Q: Which surface does this minibinder cover on its target, a putative addiction module antidote protein from Deinococcus?

Target sequence: MRTYRKFQDALIDELRADPEQAFAYLQVALEEFDQDGDLQHLMLAVRNVAEARGGVPELARQVGIGKTSLYKALSEDGNPTLSTISAVLHGLGYRLALAPAQPRAAS

Starting binder, 78 residues: SKEFLKLAKEIRKALKDPEFRKKLEEEVPDEELREEFIHLFEKGDGKILQVDIAIVMKKSPEAREELKEIIEKVKKLI

Computed backbone of the complex, before any changes:
């Protein structure tokens, strides 16, 4: 597989340049996951933010997870535990929180 | 946007079909550009893909035009 990533590089560069956009990006991914249950898409979005913030190897060291295990967790085929997701988010400067569910009544 | 999400799911499914892959090679002979498109749509087909694309289109005018052209060609192949 070629490693040239013109589109991916543009994405990562923008997320790196704008931390508030990176947070909003993850919120969109979480909202989508909340609606469709697709954990793999959520974890790929987390990977993009991790790449923007120093890369997956550095994140793995910060959270005490092996690099191979973290790459697998952040892949399309990953199925990380909630503990792993929490550790990764904390390493990126976020934490899990609850919000009350709202029925979709307003447009 | 619902129309885009439906298209994205169709594209992701089509990318698994060898016949579609051959047609895509004919329509997008630039291997680097074709591989970028495949990678982008192979990994996503929802709202986060829409955000990915919006960011790419904002950041690079060249990528914007290239991506628009490929999407139009793909719509004809599906």
């Amino acid at each position: 597989m070629r490693t040239y990533r013109k589109f991916q590089d543009a994405l990562i560069d923008e997320l790196r340049a704008d931390p508030e956009q990176a947070f909003a990006y993850l919120q969109v991914a979480l909202e989508e996951f909340d609606q469709d249950g697709d954990l793999q898409h959520l974890m790929l979005a987390v990977r993009n933010v991790a790449e923007a913030r120093g890369g997956v190897p550095e994140l793995a060291r910060q959270v005490g997870i092996g690099k191979t295990s973290l790459y697998k967790a952040l892949s399309e085929d990953g199925n990380p535990t909630l503990s792993t997701i929490s550790a990764v988010l904390h390493g990126l400067g976020y934490r899990l929180a609850l919000a009350p569910a709202q029925p979709r009544a307003a447009s | 946007s619902k129309e885009f999400l439906k298209l994205a799911k169709e594209i992701r499914k089509a990318l698994k079909d060898p016949e579609f892959r051959k047609k895509l090679e004919e329509e997008v002979p630039d291997e680097e550009l074709r591989e970028e498109f495949i990678h982008l749509f192979e990994k996503g087909d929802g709202k986060i893909l829409q955000v990915d694309i919006a960011i790419v289109m904002k950041k690079s005018p060249e990528a914007r035009e290239e991506l628009k052209e490929i999407i139009e060609k793909v719509k004809k192949l599906i």

A: It covers a mostly helical surface in the target's N-terminal half, where Phe7, Leu11, Tyr25 and Val28 lie among charged residues such as Lys6, Glu14 and Glu32. Binder helices 3, 4 and 5 face it. All structures and binding outcomes here are computed, and none is measured. Each mutant is compared with the template, the best design up to that point.

Q: In binder helix 4, Asp52 touches target Leu11 and hydrogen-bonds to Tyr25, while Lys58 forms a salt bridge with target Glu14. Is the predicted effect of D52F with K58N positive, negative or null?

A: Negative, so the template stays. The mutant cannot be placed reliably on the target. Crowding by the new ring or loss of the charge pair could be responsible.

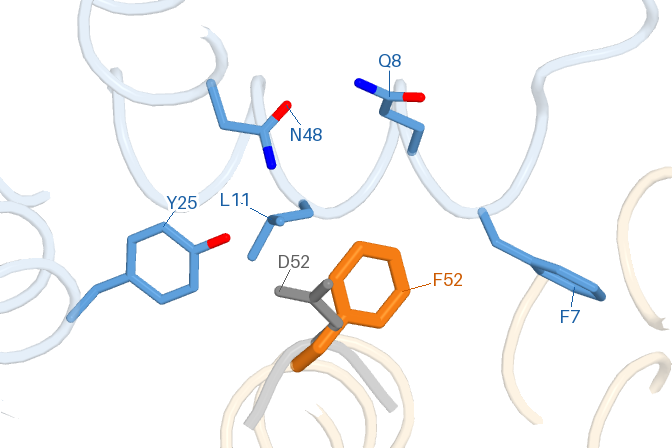
D52F near target Phe7, Leu11 and Tyr25, with the old side chain gray, the new one orange and target residues blue. In every panel, a dashed line is a polar contact in that particular model; some don't hold up in repeat predictions, and the text doesn't count them.

Q: Binder Lys47 makes a backbone hydrogen bond to target Glu32, Ala54 has no lasting contact, and Ile55 rests against target Leu11, Glu14 and Tyr25. After K47E, A54R and I55G, does predicted binding go down?

A: Yes, steeply, and no dependable complex emerges. Glycine strips away a packing side chain and may loosen helix 4, though the other mutations could share the blame.

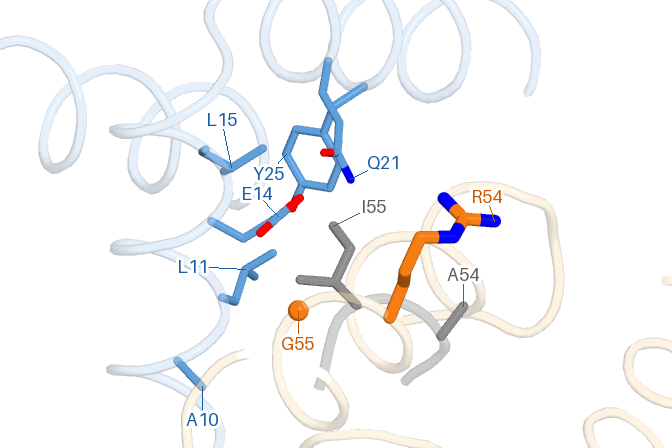
I55G and A54R beside target Leu11, Glu14 and Tyr25.

Q: In helix 3, the binder's own Glu32 touches target Arg2, and its Phe37 grazes target Phe7. With E32N and F37S, would the binder be expected to hold more firmly?

A: No, less firmly. The new contacts are uncertain, and the modest old ones explain little. Serine may remove bulk that supports the binder's fold.

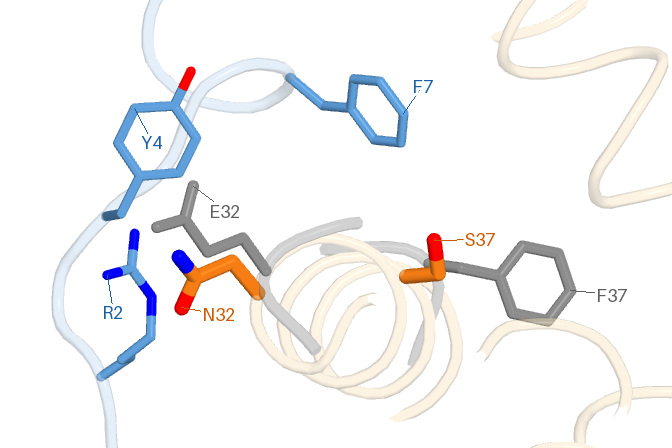
E32N and F37S overlaid on the template's pose, near target Arg2, Tyr4 and Phe7.

Q: Binder Lys43 touches target Leu44, and Asp52 bonds to target Tyr25. Binder Ile48 lies against target Tyr25, Val28 and Ala29, its backbone bonded to Glu32. What do K43D, I48V and D52S do to binding?

A: They weaken predicted binding. Without a trustworthy arrangement of the two chains, the charge reversal cannot be separated from the two reductions in size.

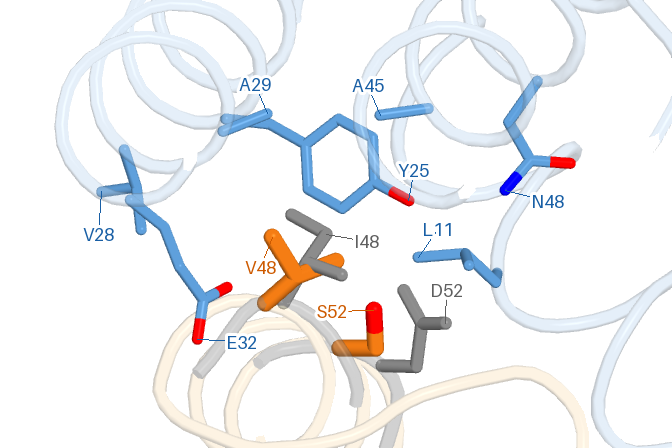
I48V and D52S with target Leu11, Tyr25, Val28 and Ala29.

Q: What is the net effect of K47E alone, where the binder's backbone bonds to target Glu32?

A: A net loss in predicted binding, with the placement left unresolved. Glutamate could still make a backbone bond, so repulsion from target Glu31 and Glu32 is the likelier cause.

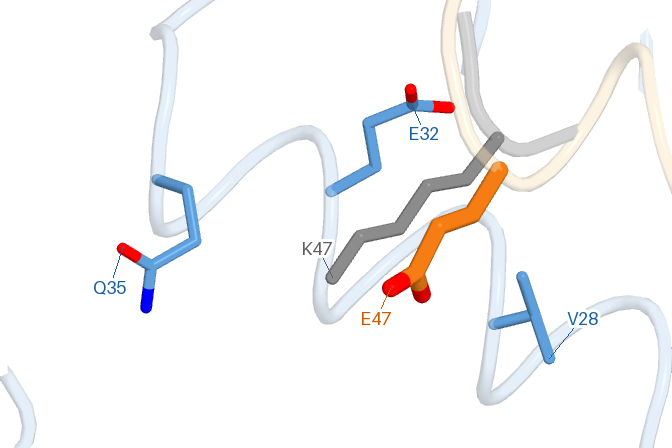
K47E near target Val28, Glu32 and Gln35.

Q: Binder Asp45 sits in a loop with no regular partner, while Ile48 covers target Tyr25, Val28 and Ala29. Is the effect of D45K with I48V on affinity positive, negative or null?

A: Positive in the prediction, and this mutant becomes the template. Lys45 forms salt bridges with target Asp36 and Asp38 and touches His41. Val48 keeps the isoleucine's contacts and adds target His41, and binder Lys43 now reaches target Glu76. Placing a positive charge beside two acids probably helps, although neither mutation is tested alone.

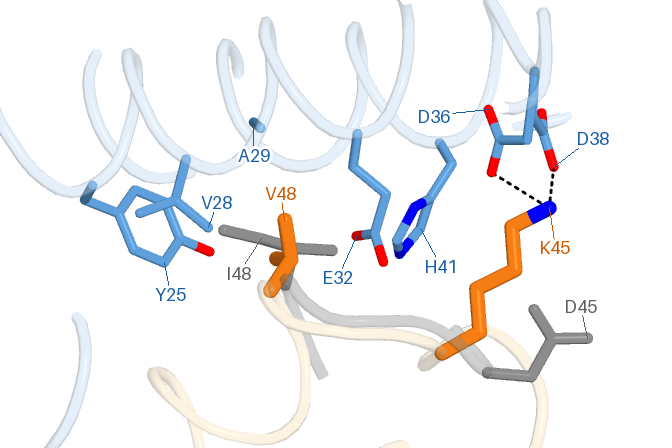
I48V and D45K with target Tyr25, Val28, Asp36, Asp38 and His41.

Q: Binder Lys59, in helix 4, touches target Ala10 and pairs with Glu14. After K59I, does predicted binding fall?

A: Yes, sharply, and the model settles on no clear pose. Isoleucine cannot make the salt bridge and probably suits this acidic edge poorly.

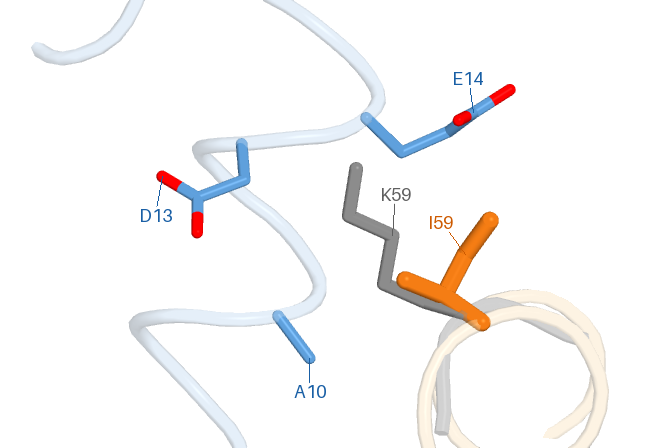
K59I beside target Ala10, Asp13 and Glu14.

Q: Binder Ile55 now meets target Leu11, Glu14 and Gln21. With I55T, would the modelled hold be firmer?

A: No, less firm. Thr55 keeps Leu11 and Glu14 but loses Gln21, suggesting that a smaller, more polar side chain covers too little of this patch.

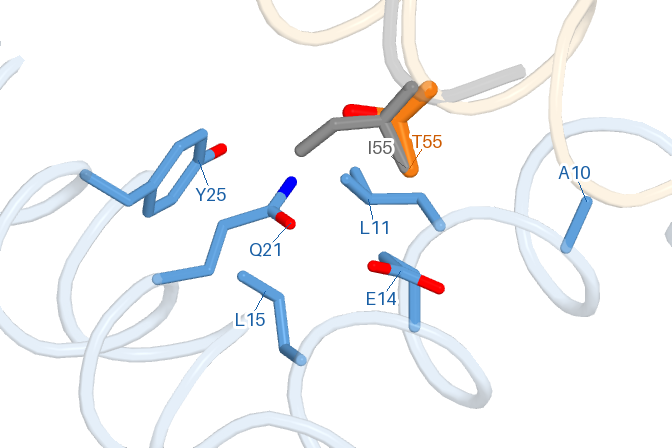
I55T among target Leu11, Glu14 and Gln21.

Q: Binder Lys43 pairs with target Glu76, Val48 sits against the target patch around Val28, and Lys59 pairs with target Glu14. What do K43N, V48I and K59P do to binding?

A: They greatly weaken predicted binding, leaving no reliable contacts to inspect. Both lysine charges disappear, and proline, lacking a backbone amide hydrogen, probably disturbs helix 4.

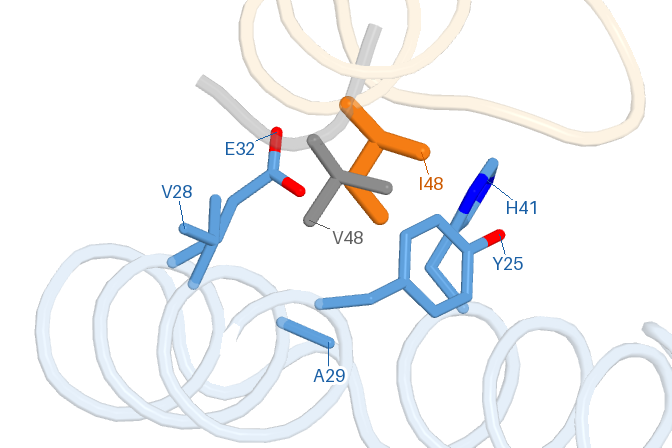
V48I against target Tyr25, Val28, Ala29 and His41.

Q: Binder Glu35 has no persistent target contact, Lys43 pairs with target Glu76, and Ile55 meets target Leu11, Glu14 and Gln21. What is the net effect of E35L, K43R and I55Y?

A: A net gain in predicted binding, and all three enter the template. Tyr55 keeps those neighbours, adds target Leu15 and Tyr25, and hydrogen-bonds to the Gln21 backbone. Arg43 retains the salt bridge, while Leu35 still has no steady partner. Binder Val56 and Lys58 gain contact with target Leu11 and Glu14 respectively, though Lys59 loses its salt bridge. The ring's broader coverage looks the likeliest benefit, but this mutant cannot establish that.

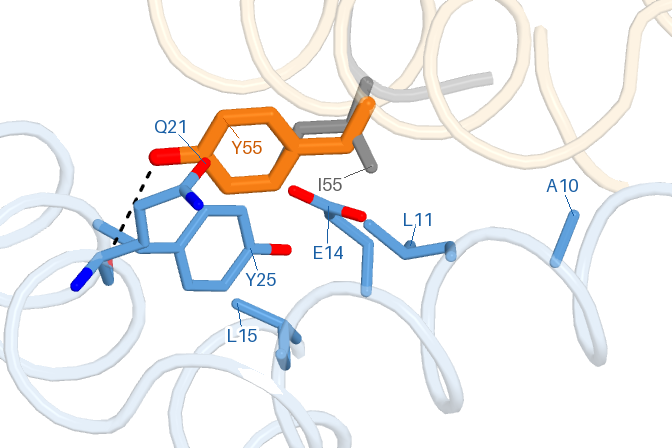
I55Y among target Leu11, Leu15, Gln21 and Tyr25.

Q: Y55I alone exchanges that ring, which spans target Leu11, Glu14, Leu15, Gln21 and Tyr25, for isoleucine again. Is the predicted effect positive, negative or null?

A: Negative. The Leu15 and Tyr25 contacts and the backbone bond vanish, as does the added packing by binder Val56 and Lys58, although Lys59 regains its salt bridge. Since Leu35 and Arg43 remain, this isolates a benefit from tyrosine, probably its reach and its hydroxyl.

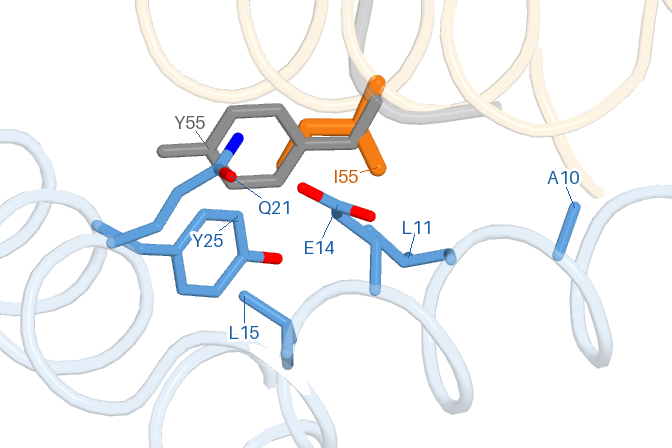
Y55I among target Leu11, Leu15, Gln21 and Tyr25.

Q: Binder Lys45 pairs with target Asp36 and Asp38, and Leu67 in helix 5 leans on target Phe7. After K45E and L67D, does computed binding drop?

A: Yes, a long way, and the binder's position becomes uncertain. One new acid would face two aspartates and the other an aromatic ring, so both plausibly hurt.

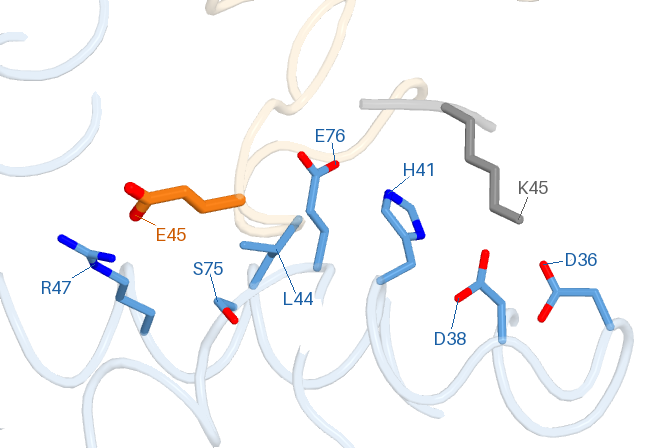
K45E overlaid on the template's pose, near target Asp36, Asp38 and His41.

Q: Binder Gly44 brushes target His41, Lys45 bridges those target aspartates, and Tyr55 covers the target patch around Leu15. With G44Y, K45D and Y55I, would the binder hold more firmly?

A: No, it is predicted to hold far less firmly, with no well-defined complex. Y55I is already unfavorable alone. Asp45 probably adds repulsion, and replacing glycine may strain the loop.

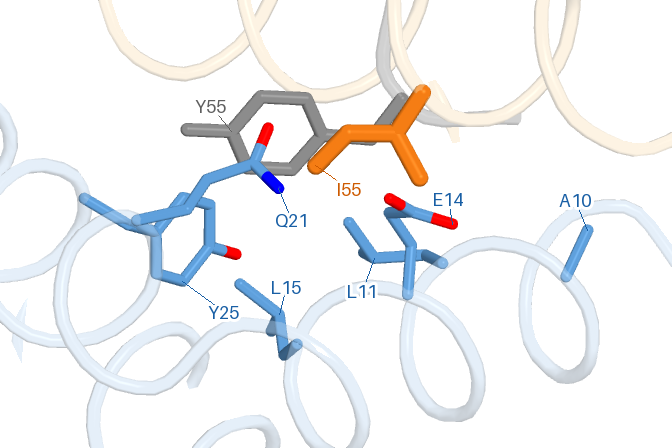
Y55I with target Leu11, Glu14, Leu15 and Tyr25.

Q: Binder Glu36, in helix 3, lies along target Tyr4 through Phe7 and hydrogen-bonds to the backbone of Arg5, Lys6 and Phe7. What does E36L do to binding?

A: It weakens predicted binding severely, and the new contacts cannot be read with confidence. A carboxylate can cap the exposed amides at the start of a target helix, a likely role that leucine cannot fill.

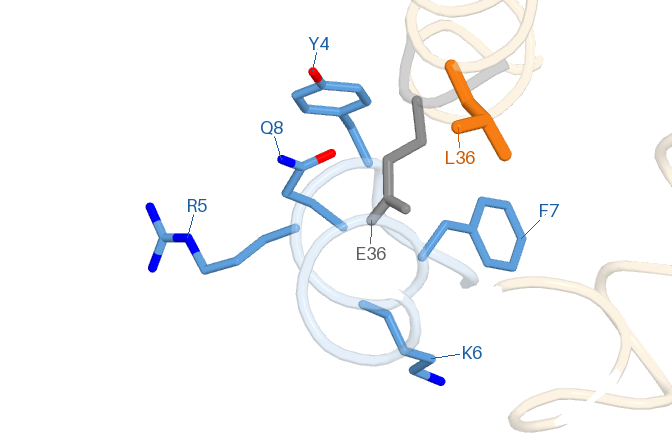
E36L beside target Arg5, Lys6, Phe7 and Gln8.

Q: Binder Glu32 now touches target Tyr4, and Val56 nestles against target Phe7 and Leu11. What is the net effect of E32D with V56S?

A: A large net loss in predicted binding, with no convincing placement. Serine probably gives up useful hydrophobic packing, though the shorter acid may also matter.

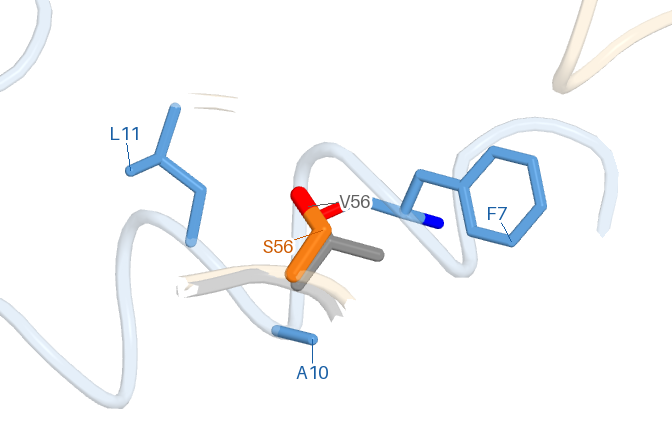
V56S near target Phe7, Ala10 and Leu11.

Q: Binder Lys47 still bonds through its backbone to target Glu32. Is the effect of K47R on predicted affinity positive, negative or null?

A: About null, so the template keeps lysine. Arg47 preserves that bond, touches target Val28 and forms a salt bridge with Glu31. These additions bring no clear gain, so either positive residue appears adequate.

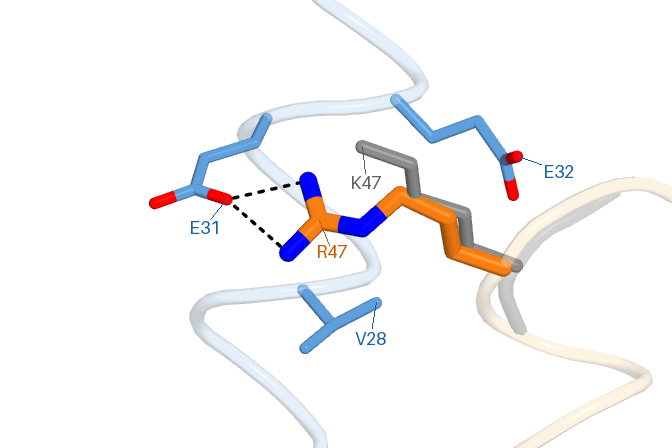
K47R with target Val28, Glu31 and Glu32.

Q: Binder Asp52 lies against target Leu11 and Tyr25, hydrogen-bonding to the latter. After D52T, does predicted binding go down?

A: No, it goes up greatly, and Thr52 joins the template. It touches Leu11 but gives up Tyr25, as does binder Val51. Elsewhere, binder Glu36 gains a bond to the backbone of target Gln8, and binder Glu42 a backbone bond to target His41. These contacts hardly explain so large a gain. Threonine may avoid the cost of burying a charge. The earlier phenylalanine and serine also remove that charge, but they may fit poorly or be undone by their companion mutations.

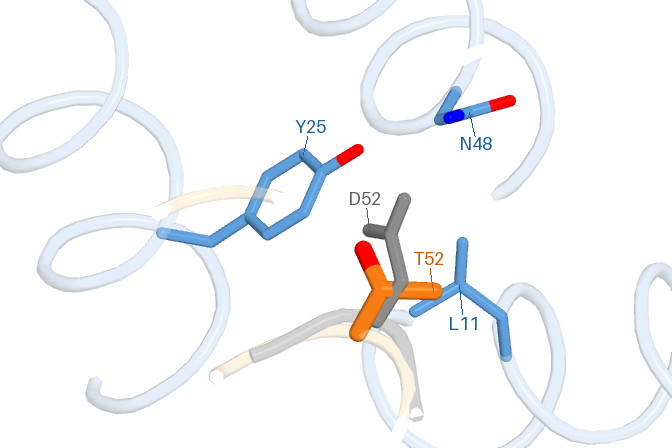
D52T near target Leu11, Tyr25 and Asn48.

Q: Binder Arg43 now sits close to the similarly charged target Arg5, and Val56 contacts target Phe7, Ala10 and Leu11. With R43E and V56G, would the expected hold be firmer?

A: No, far weaker, and the pose is in doubt. Any relief of repulsion is probably outweighed by glycine leaving a gap and loosening helix 4, but the two effects are not separated.

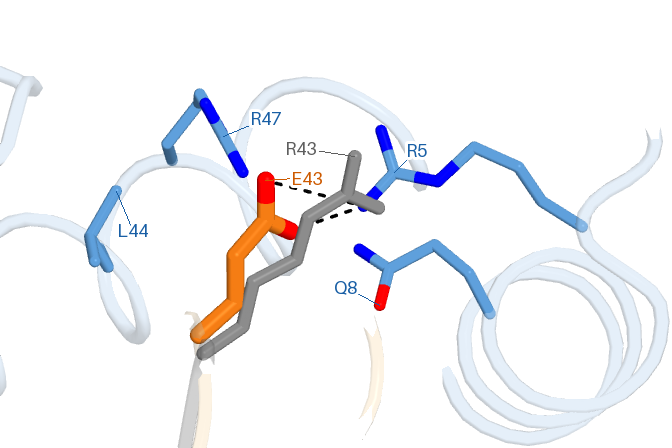
R43E near target Arg5, Gln8, Leu44 and Arg47.

Q: Which design ranks highest overall?

A: The one carrying E35L, K43R, D45K, I48V, D52T and I55Y. Its predicted binding is far better than the start's, and its interface is modelled with confidence.

Final sequence: SKEFLKLAKEIRKALKDPEFRKKLEEEVPDEELRLEFIHLFERGKGKVLQVTIAYVMKKSPEAREELKEIIEKVKKLI

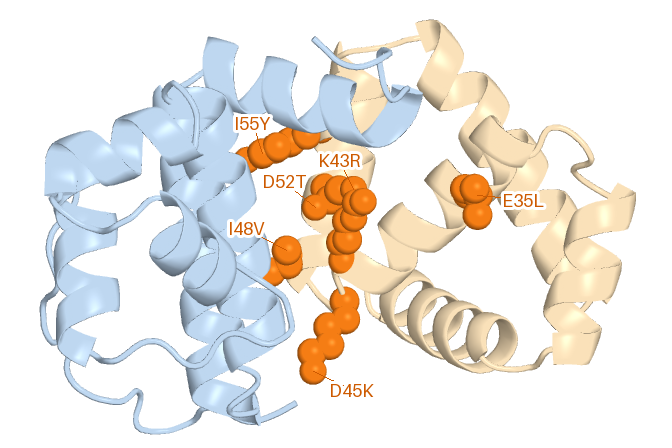
The whole final complex, with the target pale blue, the binder pale orange and side chains that differ from the start as orange spheres.

Q: What does this target want from a binder?

A: The predictions favor an uncharged central face on helix 4. Binder Val48 and Val51 cover the area around target Val28, Thr52 and Val56 meet target Leu11, and Tyr55 extends to target Leu15 and the Gln21 backbone. Binder Leu33, Leu40, Ala63 and Leu67 surround target Phe7.

Around that core, they favor glutamate at binder position 36 for the target's backbone amides, and positive side chains at 45, 47 and 59 near target acids. Single mutations support the choices at 36, 47, 52, 55 and 59, while the case for 45 and 56 rests on combined ones.

They disfavor acids at binder positions 45, 47 and 52, a smaller residue at 55, and hydrophobic replacements for Glu36 or Lys59. More tentatively, they argue against serine at 56, an acid at 67, and glycine or proline within helix 4.